The target is shikimate kinase from Paenibacillaceae, an enzyme of the pathway that makes aromatic amino acids. Its site is formed mostly by helices and loops, with hydrophobic patches lying among charged side chains. Everything said here about structures and binding comes from computed models, not measurements.

Target sequence: MEICKKLILIGFMGTGKSSVAAGLSEALGIPHLDMDAEIVSSAGLSIPEIFAQQGEQAFRTIETKVLEKLLLAPDQAIIATGGGAVLKPYNCELMLQHGFVVALQASEQVIISRVQQDTGRPLLQGDVAERVRTLMQTRAKAYDFAHMSLDTSALSIPQVVSEIVEAWHIEAARKTSP

Starting design, a 72-residue minibinder: SSFFSPAQKKELAAKAKSLADAEALIQRYERRVAEGEADDEDDEEEKKVVEKAFDYMLELFLDILMILRQNQ

Here is the predicted structure of the unmutated complex.
């Protein structure tokens, strides 16, 4: 990439990708886009409706098409991805080809504590902690392809944003240096 | 606290709708299983869809929570 036009956030659920994307947008003056919102807008259906009506493979096809559209657009953007976007290797290749990829990490304990904060949702009353542990184990290496990784467990959103902005400016300077 | 940007409003709306739909789909499946109305083949495929919906429900819930807490 001559100049990275895209800043792409990947990572497991509950690591703050959406909040960090918004903070990066404010700090850099670059619009931010959320892949789930763009999928819904493109398909005209909610994500569970896509799964139920068209199946998982159809969802993954739509996900890749939306990702391609966002990455190939000419303007700079900050893109927050869903936690499962990286499970298709082609999507990882697209991200590396078109942008600077940052993986956000948080400890298992931090993510579980966040899920357990709202005890008013009936479907979250079961053993949600064990489901989170299983998913984290399954995806343990899925985000390793990123250009940088940042553990956000003990960092505020402004601190995470600052680290990413600095890394991205350094990367941009290296690519434009004669 | 701060107000949500137009982009955050679009994101929250889409995720809230998807979260509600996931909850409805899971609850409908649980009701059907409790009433013994699904056969084994339909139940197996629907179970896979419901498991994916549950994982997305968790992700959507956490995304919404993190956005709302940032802007308190």
């Amino acid at each position: 990439m001559e100049i990275c036009k895209k800043l792409i956030l990947i990572g497991f659920m509950g690591t703050g990708k959406s909040s960090v994307a918004a903070g990066l947008s404010e700090a850099l003056g670059i619009p931010h886009l959320d892949m789930d919102a763009e999928i819904v807008s493109s398909a005209g259906l909610s994500i569970p409706e896509i799964f139920a009506q068209q199946g998982e493979q159809a969802f993954r096809t739509i996900e890749t098409k939306v990702l391609e559209k966002l990455l190939l657009a000419p303007d700079q953007a900050i893109i927050a991805t869903g936690g499962g976007a990286v499970l298709k290797p082609y999507n990882c290749e697209l991200m590396l080809q078109h942008g600077f990829v940052v993986a956000l990490q948080a400890s298992e304990q931090v993510i579980i504590s966040r899920v357990q904060q709202d005890t008013g949702r009936p479907l979250l009353q079961g053993d949600v902690a064990e489901r989170v542990r299983t998913l984290m184990q399954t995806r343990a290496k899925a985000y390793d392809f990123a250009h940088m990784s940042l553990d956000t467990s003990a960092l505020s959103i402004p601190q995470v944003v600052s680290e990413i902005v600095e890394a991205w400016h350094i990367e941009a300077a290296r690519k434009t240096s004669p | 606290s701060s107000f949500f940007s137009p982009a955050q409003k679009k994101e929250l709306a889409a995720k809230a709708k998807s979260l509600a739909d996931a909850e409805a789909l899971i609850q409908r499946y649980e009701r059907r299983v409790a009433e013994g109305e699904a056969d084994d083949e339909d139940d197996e495929e629907e179970k896979k869809v419901v498991e994916k919906a549950f994982d997305y429900m968790l992700e959507l819930f956490l995304d919404i929570l993190m956005i709302l807490r940032q802007n308190q």

The binder meets the site with two helices. Helix 1 supplies many polar contacts, while helix 2 sets hydrophobic side chains against target residues such as M13, I47, F51 and V115. Each step alters the working design, the best so far, and is compared with it.

Step 1 combines K17N, E23Q and F61L, and is predicted to destabilize the complex strongly. In helix 1, Q23 still touches target L123 but loses the salt bridge to R121, and position 17 has little contact before or after. In helix 2, the smaller L61 keeps target R121 and L124 but no longer reaches V115 or D118. Both the lost charge pair and the reduced bulk may contribute.

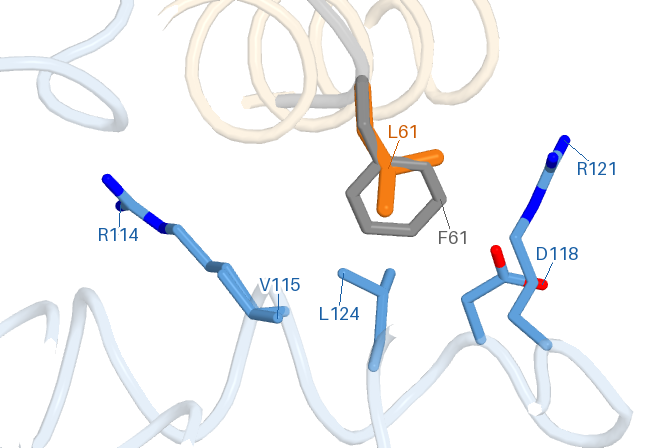
F61L is shown with target R114, V115, D118, R121 and L124, with the old side chain gray, the new one orange and target residues blue. Only one of the repeated predictions is pictured each time, with dashes for its possible hydrogen bonds; the discussion ignores those that don't recur across predictions.

In step 2, K10R, E23R and R69K are predicted to destabilize the complex. R10 fails to keep the salt bridge to target E38, and R23, now positive, cannot pair with target R121. K69 retains the hydrogen bond to target Q117, so the two broken salt bridges in helix 1 offer the likelier explanation.

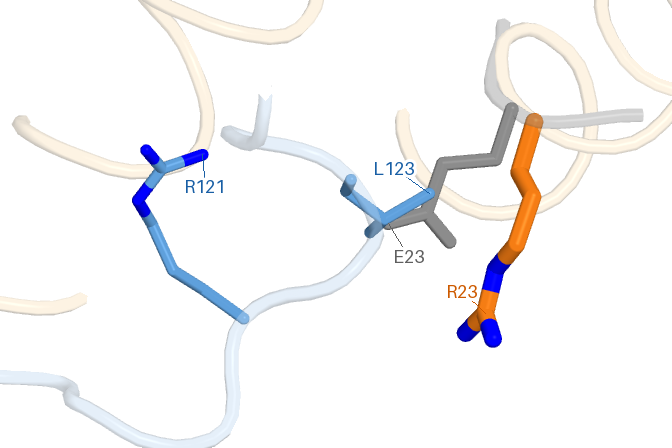
E23R is shown beside target R121 and L123.

Step 3 brings E11R, K17R and E23L, with a large predicted destabilization. R11 keeps its hydrogen bond to target S18 and removes a like-charge approach to D34, but neither R17 nor L23 holds a lasting contact. The start of helix 1 also loses target H32, A22 and E38. Any relief near D34 appears to be outweighed.

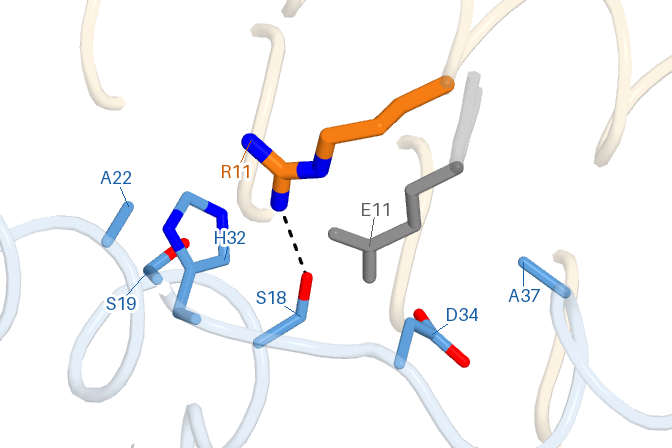
E11R is shown with target S18, S19, A22, H32, D34 and A37.

M57I and R69K, in step 4, are predicted to destabilize the complex. Methionine 57 in helix 2 rests against target L123, whereas the shorter, branched isoleucine only grazes L123 and L124. K69 again preserves the bond to target Q117. This points toward lost reach at position 57, though neither change is tested alone.

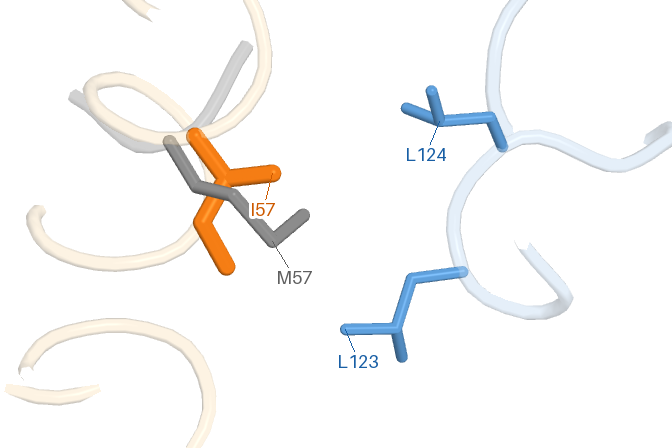
M57I is shown next to target L123 and L124.

Step 5 introduces K10E, F54M and L62F, which are predicted to destabilize the complex markedly. Reversing the charge at position 10 removes the salt bridge to target E38, while M54 stays against target R131. F62 keeps the leucine's partners, target M13, G14, R114 and V115, and adds I111. The ring may fit less well despite that extra contact, and helix 1 also loses contacts with target H32, D34 and A37.

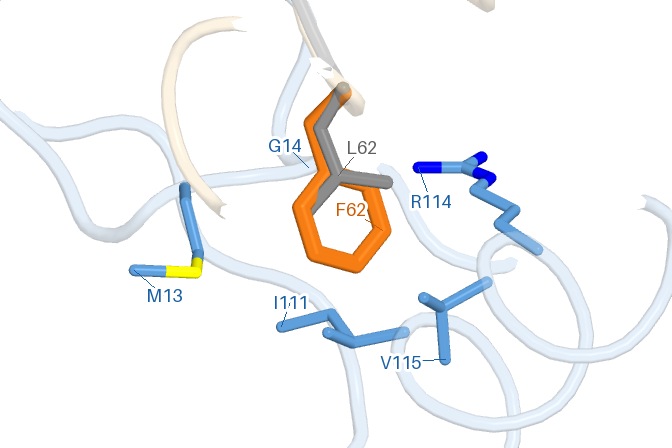
L62F is shown among target M13, G14, I111, R114 and V115.

For I26A and Y56E in step 6, the prediction is strong destabilization. The variant cannot be placed reliably on the target, so its contacts are unknown. In the working design, I26 touches target L123 and Y56 lies against I47, F51 and F59. Trimming one side chain and charging the other plausibly weakens both hydrophobic patches.

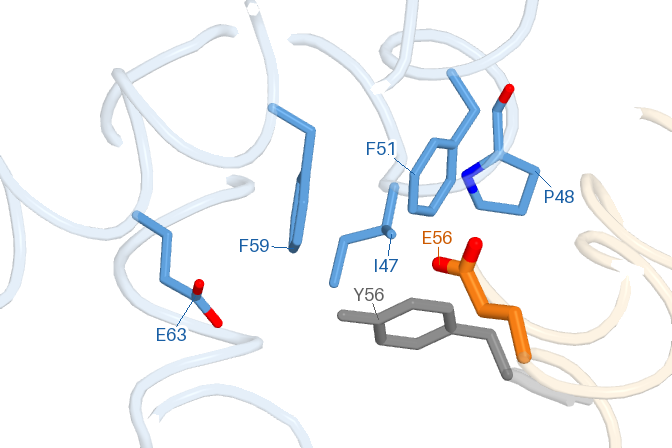
Y56E, laid onto the earlier design's pose, is shown with target I47, P48, F51, F59 and E63.

Step 7 pairs L58D with R69G and is predicted to destabilize the complex severely. Again the modelled binding position is uncertain. Aspartate would put a charge where leucine meets the nonpolar target residues M13 and V128. Glycine has no side chain to bond with target Q117 and may also loosen helix 2.

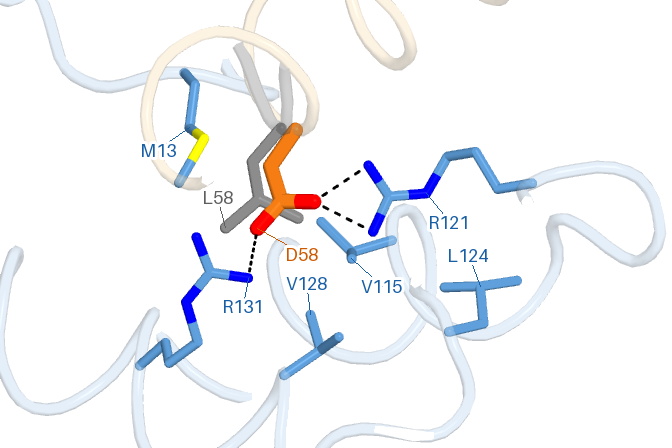
L58D is shown with target M13, V115, R121, L124, V128 and R131.

In step 8, K15Q, E30L and R69E are predicted to destabilize the complex. Neutral Q15 gives up a salt bridge to target D34 and a hydrogen bond to S18, and E69 loses the bond to target Q117. Position 30 remains at the fringe of target L123, so the lost polar contacts are the more probable cause. The starting sequence is still the working design.

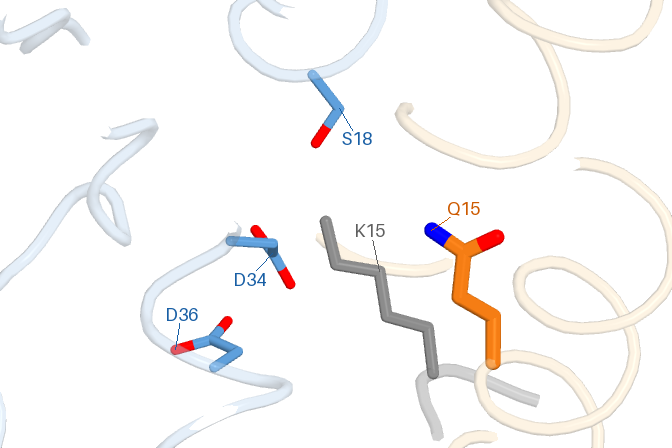
K15Q is shown beside target S18, D34 and D36.

Step 9 pairs Q27E with K52L and is predicted to stabilize the complex. Lysine 52 in helix 2 forms a salt bridge with target E56 but also sits near the positive R60. Leucine gives up both interactions while staying against target F51 and E56, which may suit a nonpolar spot flanked by opposing charges. E27 keeps its contact with target L123. Elsewhere, binder Y56 gains a hydrogen bond to target D36, and the start of helix 1 releases target H32, A22 and E38, suggesting those contacts are dispensable. Both changes are carried forward, their separate effects unresolved.

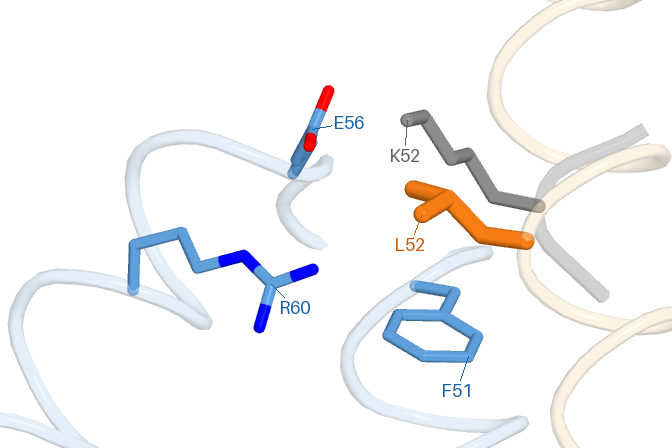
K52L is shown with target F51, E56 and R60.

I26S, E51S and L52Y follow in step 10, with strong destabilization predicted. Binder S51 gains hydrogen bonds to target R131, Y52 gains one to target E56, and S26 still touches target L123. These contacts do not readily explain the result, although a small polar serine probably covers L123 less well than isoleucine.

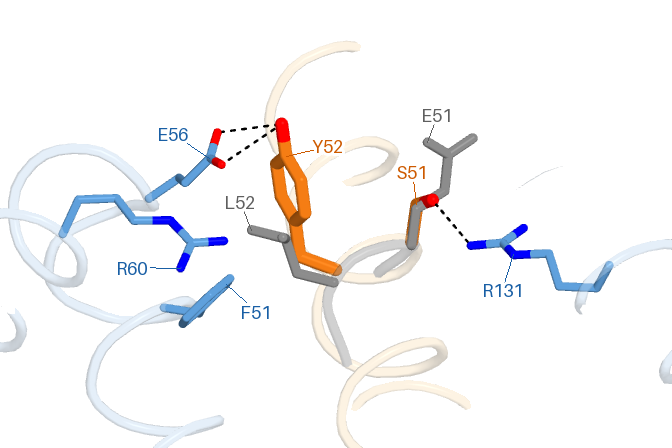
L52Y and E51S are shown with target F51, E56, R60 and R131.

Step 11 applies V49F, F61R and L62W, which are predicted to destabilize the complex greatly. R61 bonds to target T119 but abandons V115 and L124, and W62 loses target M13 and V115. F49 keeps target F51 and adds A52. A charge and a bulky ring in adjacent positions seem to disrupt the hydrophobic fit around V115.

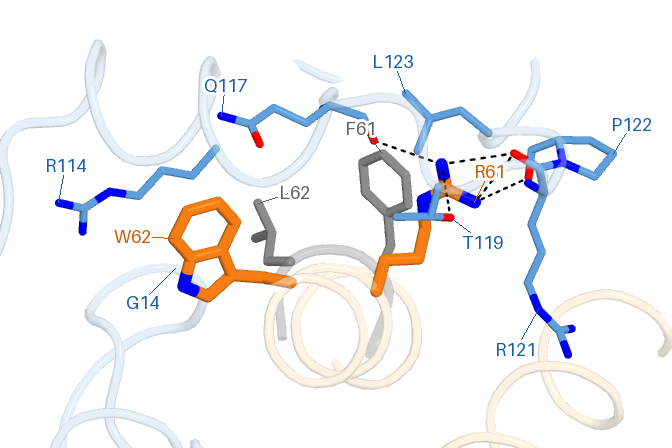
F61R and L62W are shown with target G14, R114, Q117, T119, R121, P122 and L123.

With L19Y, A22I and Y56F, step 12 is predicted to destabilize the complex sharply. Positions 19 and 22 keep their respective target partners, R121 and P48. F56 lacks the hydroxyl that bonds to target D36 and retains only I47, while binder D21 loses its hydrogen bond to target S46. The missing hydroxyl may matter, as may the added bulk in helix 1.

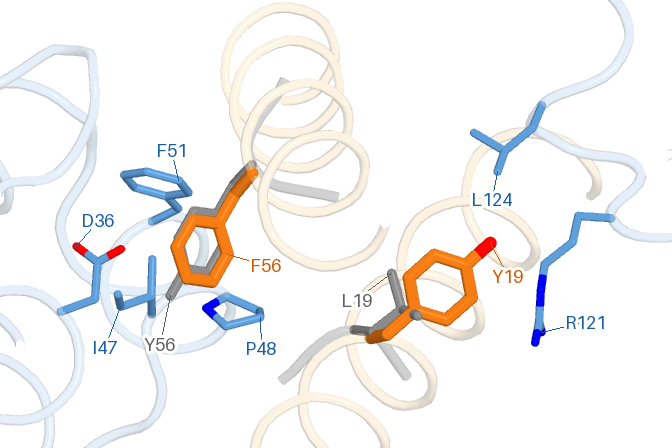
Y56F and L19Y are shown with target D36, I47, P48, F51, R121 and L124.

Step 13 tests E23Q and V49G, and a large destabilization is predicted. Glutamine again removes the salt bridge to target R121. Glycine leaves only a faint contact with target F51 and is a poor helix former. Every replacement of E23 so far accompanies a setback, which suggests that its charge is useful.

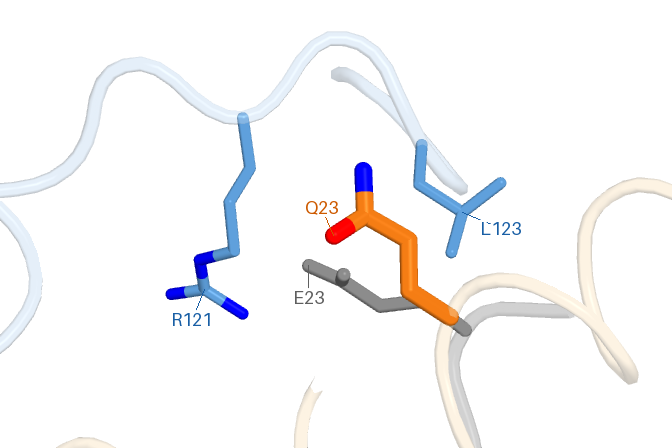
E23Q is shown beside target R121 and L123.

In step 14, L19K, I26V and A38L are predicted to destabilize the complex. K19 loses contact with target R121, perhaps through charge repulsion, and the unchanged binder E23 loses its salt bridge to the same arginine. V26 still reaches target L123, and loop position 38 has no lasting target contact in either form.

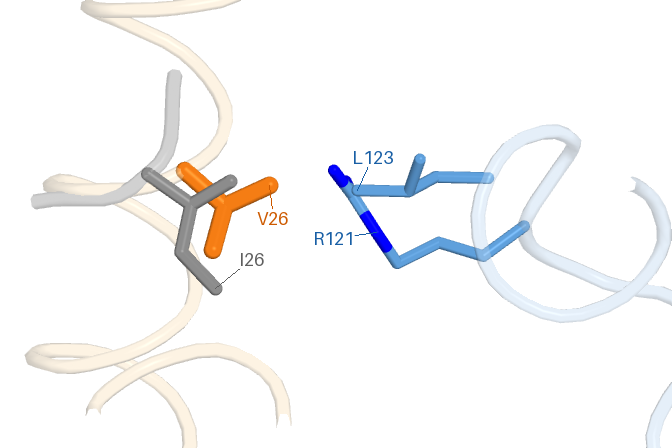
I26V is shown with target R121 and L123.

Step 15 brings V49I, L58M and L65E, which are predicted to stabilize the complex. I49 keeps target F51 and adds G55. M58 keeps target M13 and exchanges V128 for V115, R131 and V132, while binder F54 picks up V128. Position 65 stays marginal to the interface. Slightly longer hydrophobic side chains in helix 2 appear to fill the surface better, though no single change is isolated. All three enter the working design.

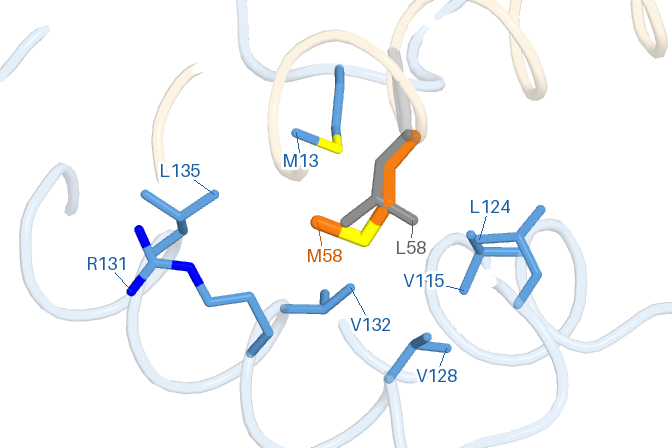
L58M is shown among target M13, V115, L124, V128, R131, V132 and L135.

L52Y, Y56T and L62Y, in step 16, are predicted to destabilize the complex. Y52 and Y62 form hydrogen bonds to target E56 and R114, respectively. However, Y62 loses target M13 and V115, and the short T56 loses target D36 and P48 and scarcely reaches I47. The new bonds apparently do not compensate.

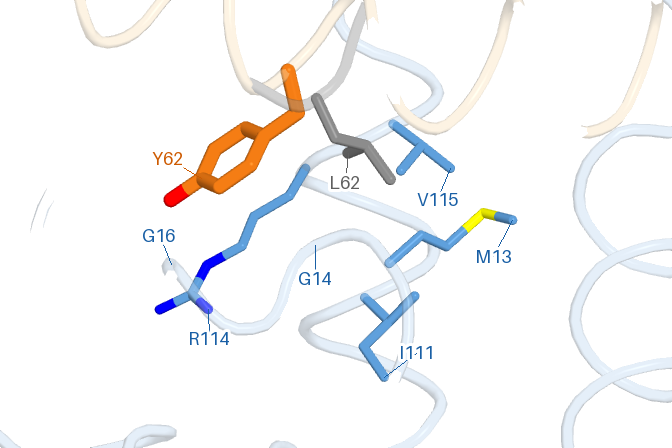
L62Y is shown with target M13, G14, G16, I111, R114 and V115.

Step 17 combines E45K and E65Y, and destabilization is predicted. Position 45 has no lasting target contact with either charge, while Y65 settles against target R114 and Q117. Elsewhere, binder I49, M58 and M66 lose target G55, V132 and I157, respectively. A small shift of helix 2 is possible, but the contacts at the changed positions do not explain the outcome.

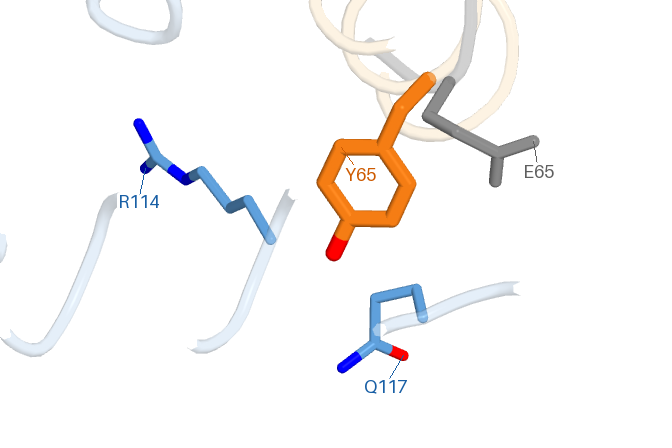
E65Y is shown beside target R114 and Q117.

The best design overall is the one from step 15. It carries Q27E, V49I, K52L, L58M and L65E, has a confidently modelled interface, and is predicted to form a more stable complex than the starting design.

Final sequence: SSFFSPAQKKELAAKAKSLADAEALIERYERRVAEGEADDEDDEEEKKIVELAFDYMMELFLDIEMILRQNQ

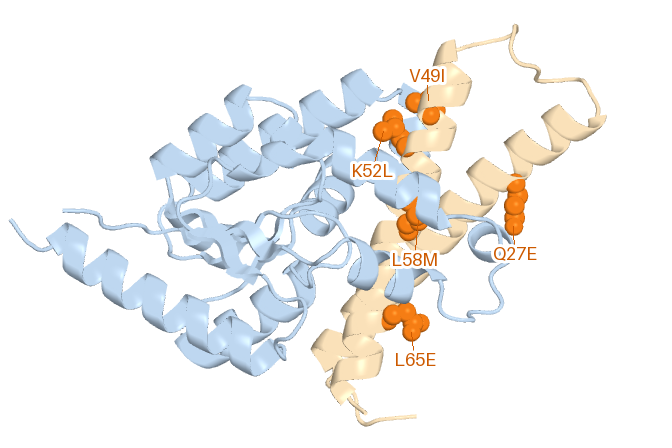
The whole final complex is shown with the target pale blue, the binder pale orange and the side chains that differ from the start as orange spheres.

Because changes always come in groups, preferences at single positions are inferences. The predictions favor a hydrophobic face on helix 2, with I49 and L52 against target F51, M57 against L123 and L124, and M58, F61 and L62 around target M13, V115 and L124. Position 56 is best served by tyrosine, whose ring meets target I47 and P48 while its hydroxyl bonds to D36. On helix 1, they favor glutamate at 23 and leucine at 19 against target R121, isoleucine at 26 against L123, and lysine at 15 opposite D34. Binder R69 bonds to target Q117, and binder D55 and E59, though never varied, pair with target R131 and K17.

The predictions disfavor charges at binder positions 56, 58 and 61, aromatic rings at 62, smaller side chains at 26, 49 and 56, and loss of the negative charge at 23. Added hydrogen bonds do not appear to make up for a poorer hydrophobic fit.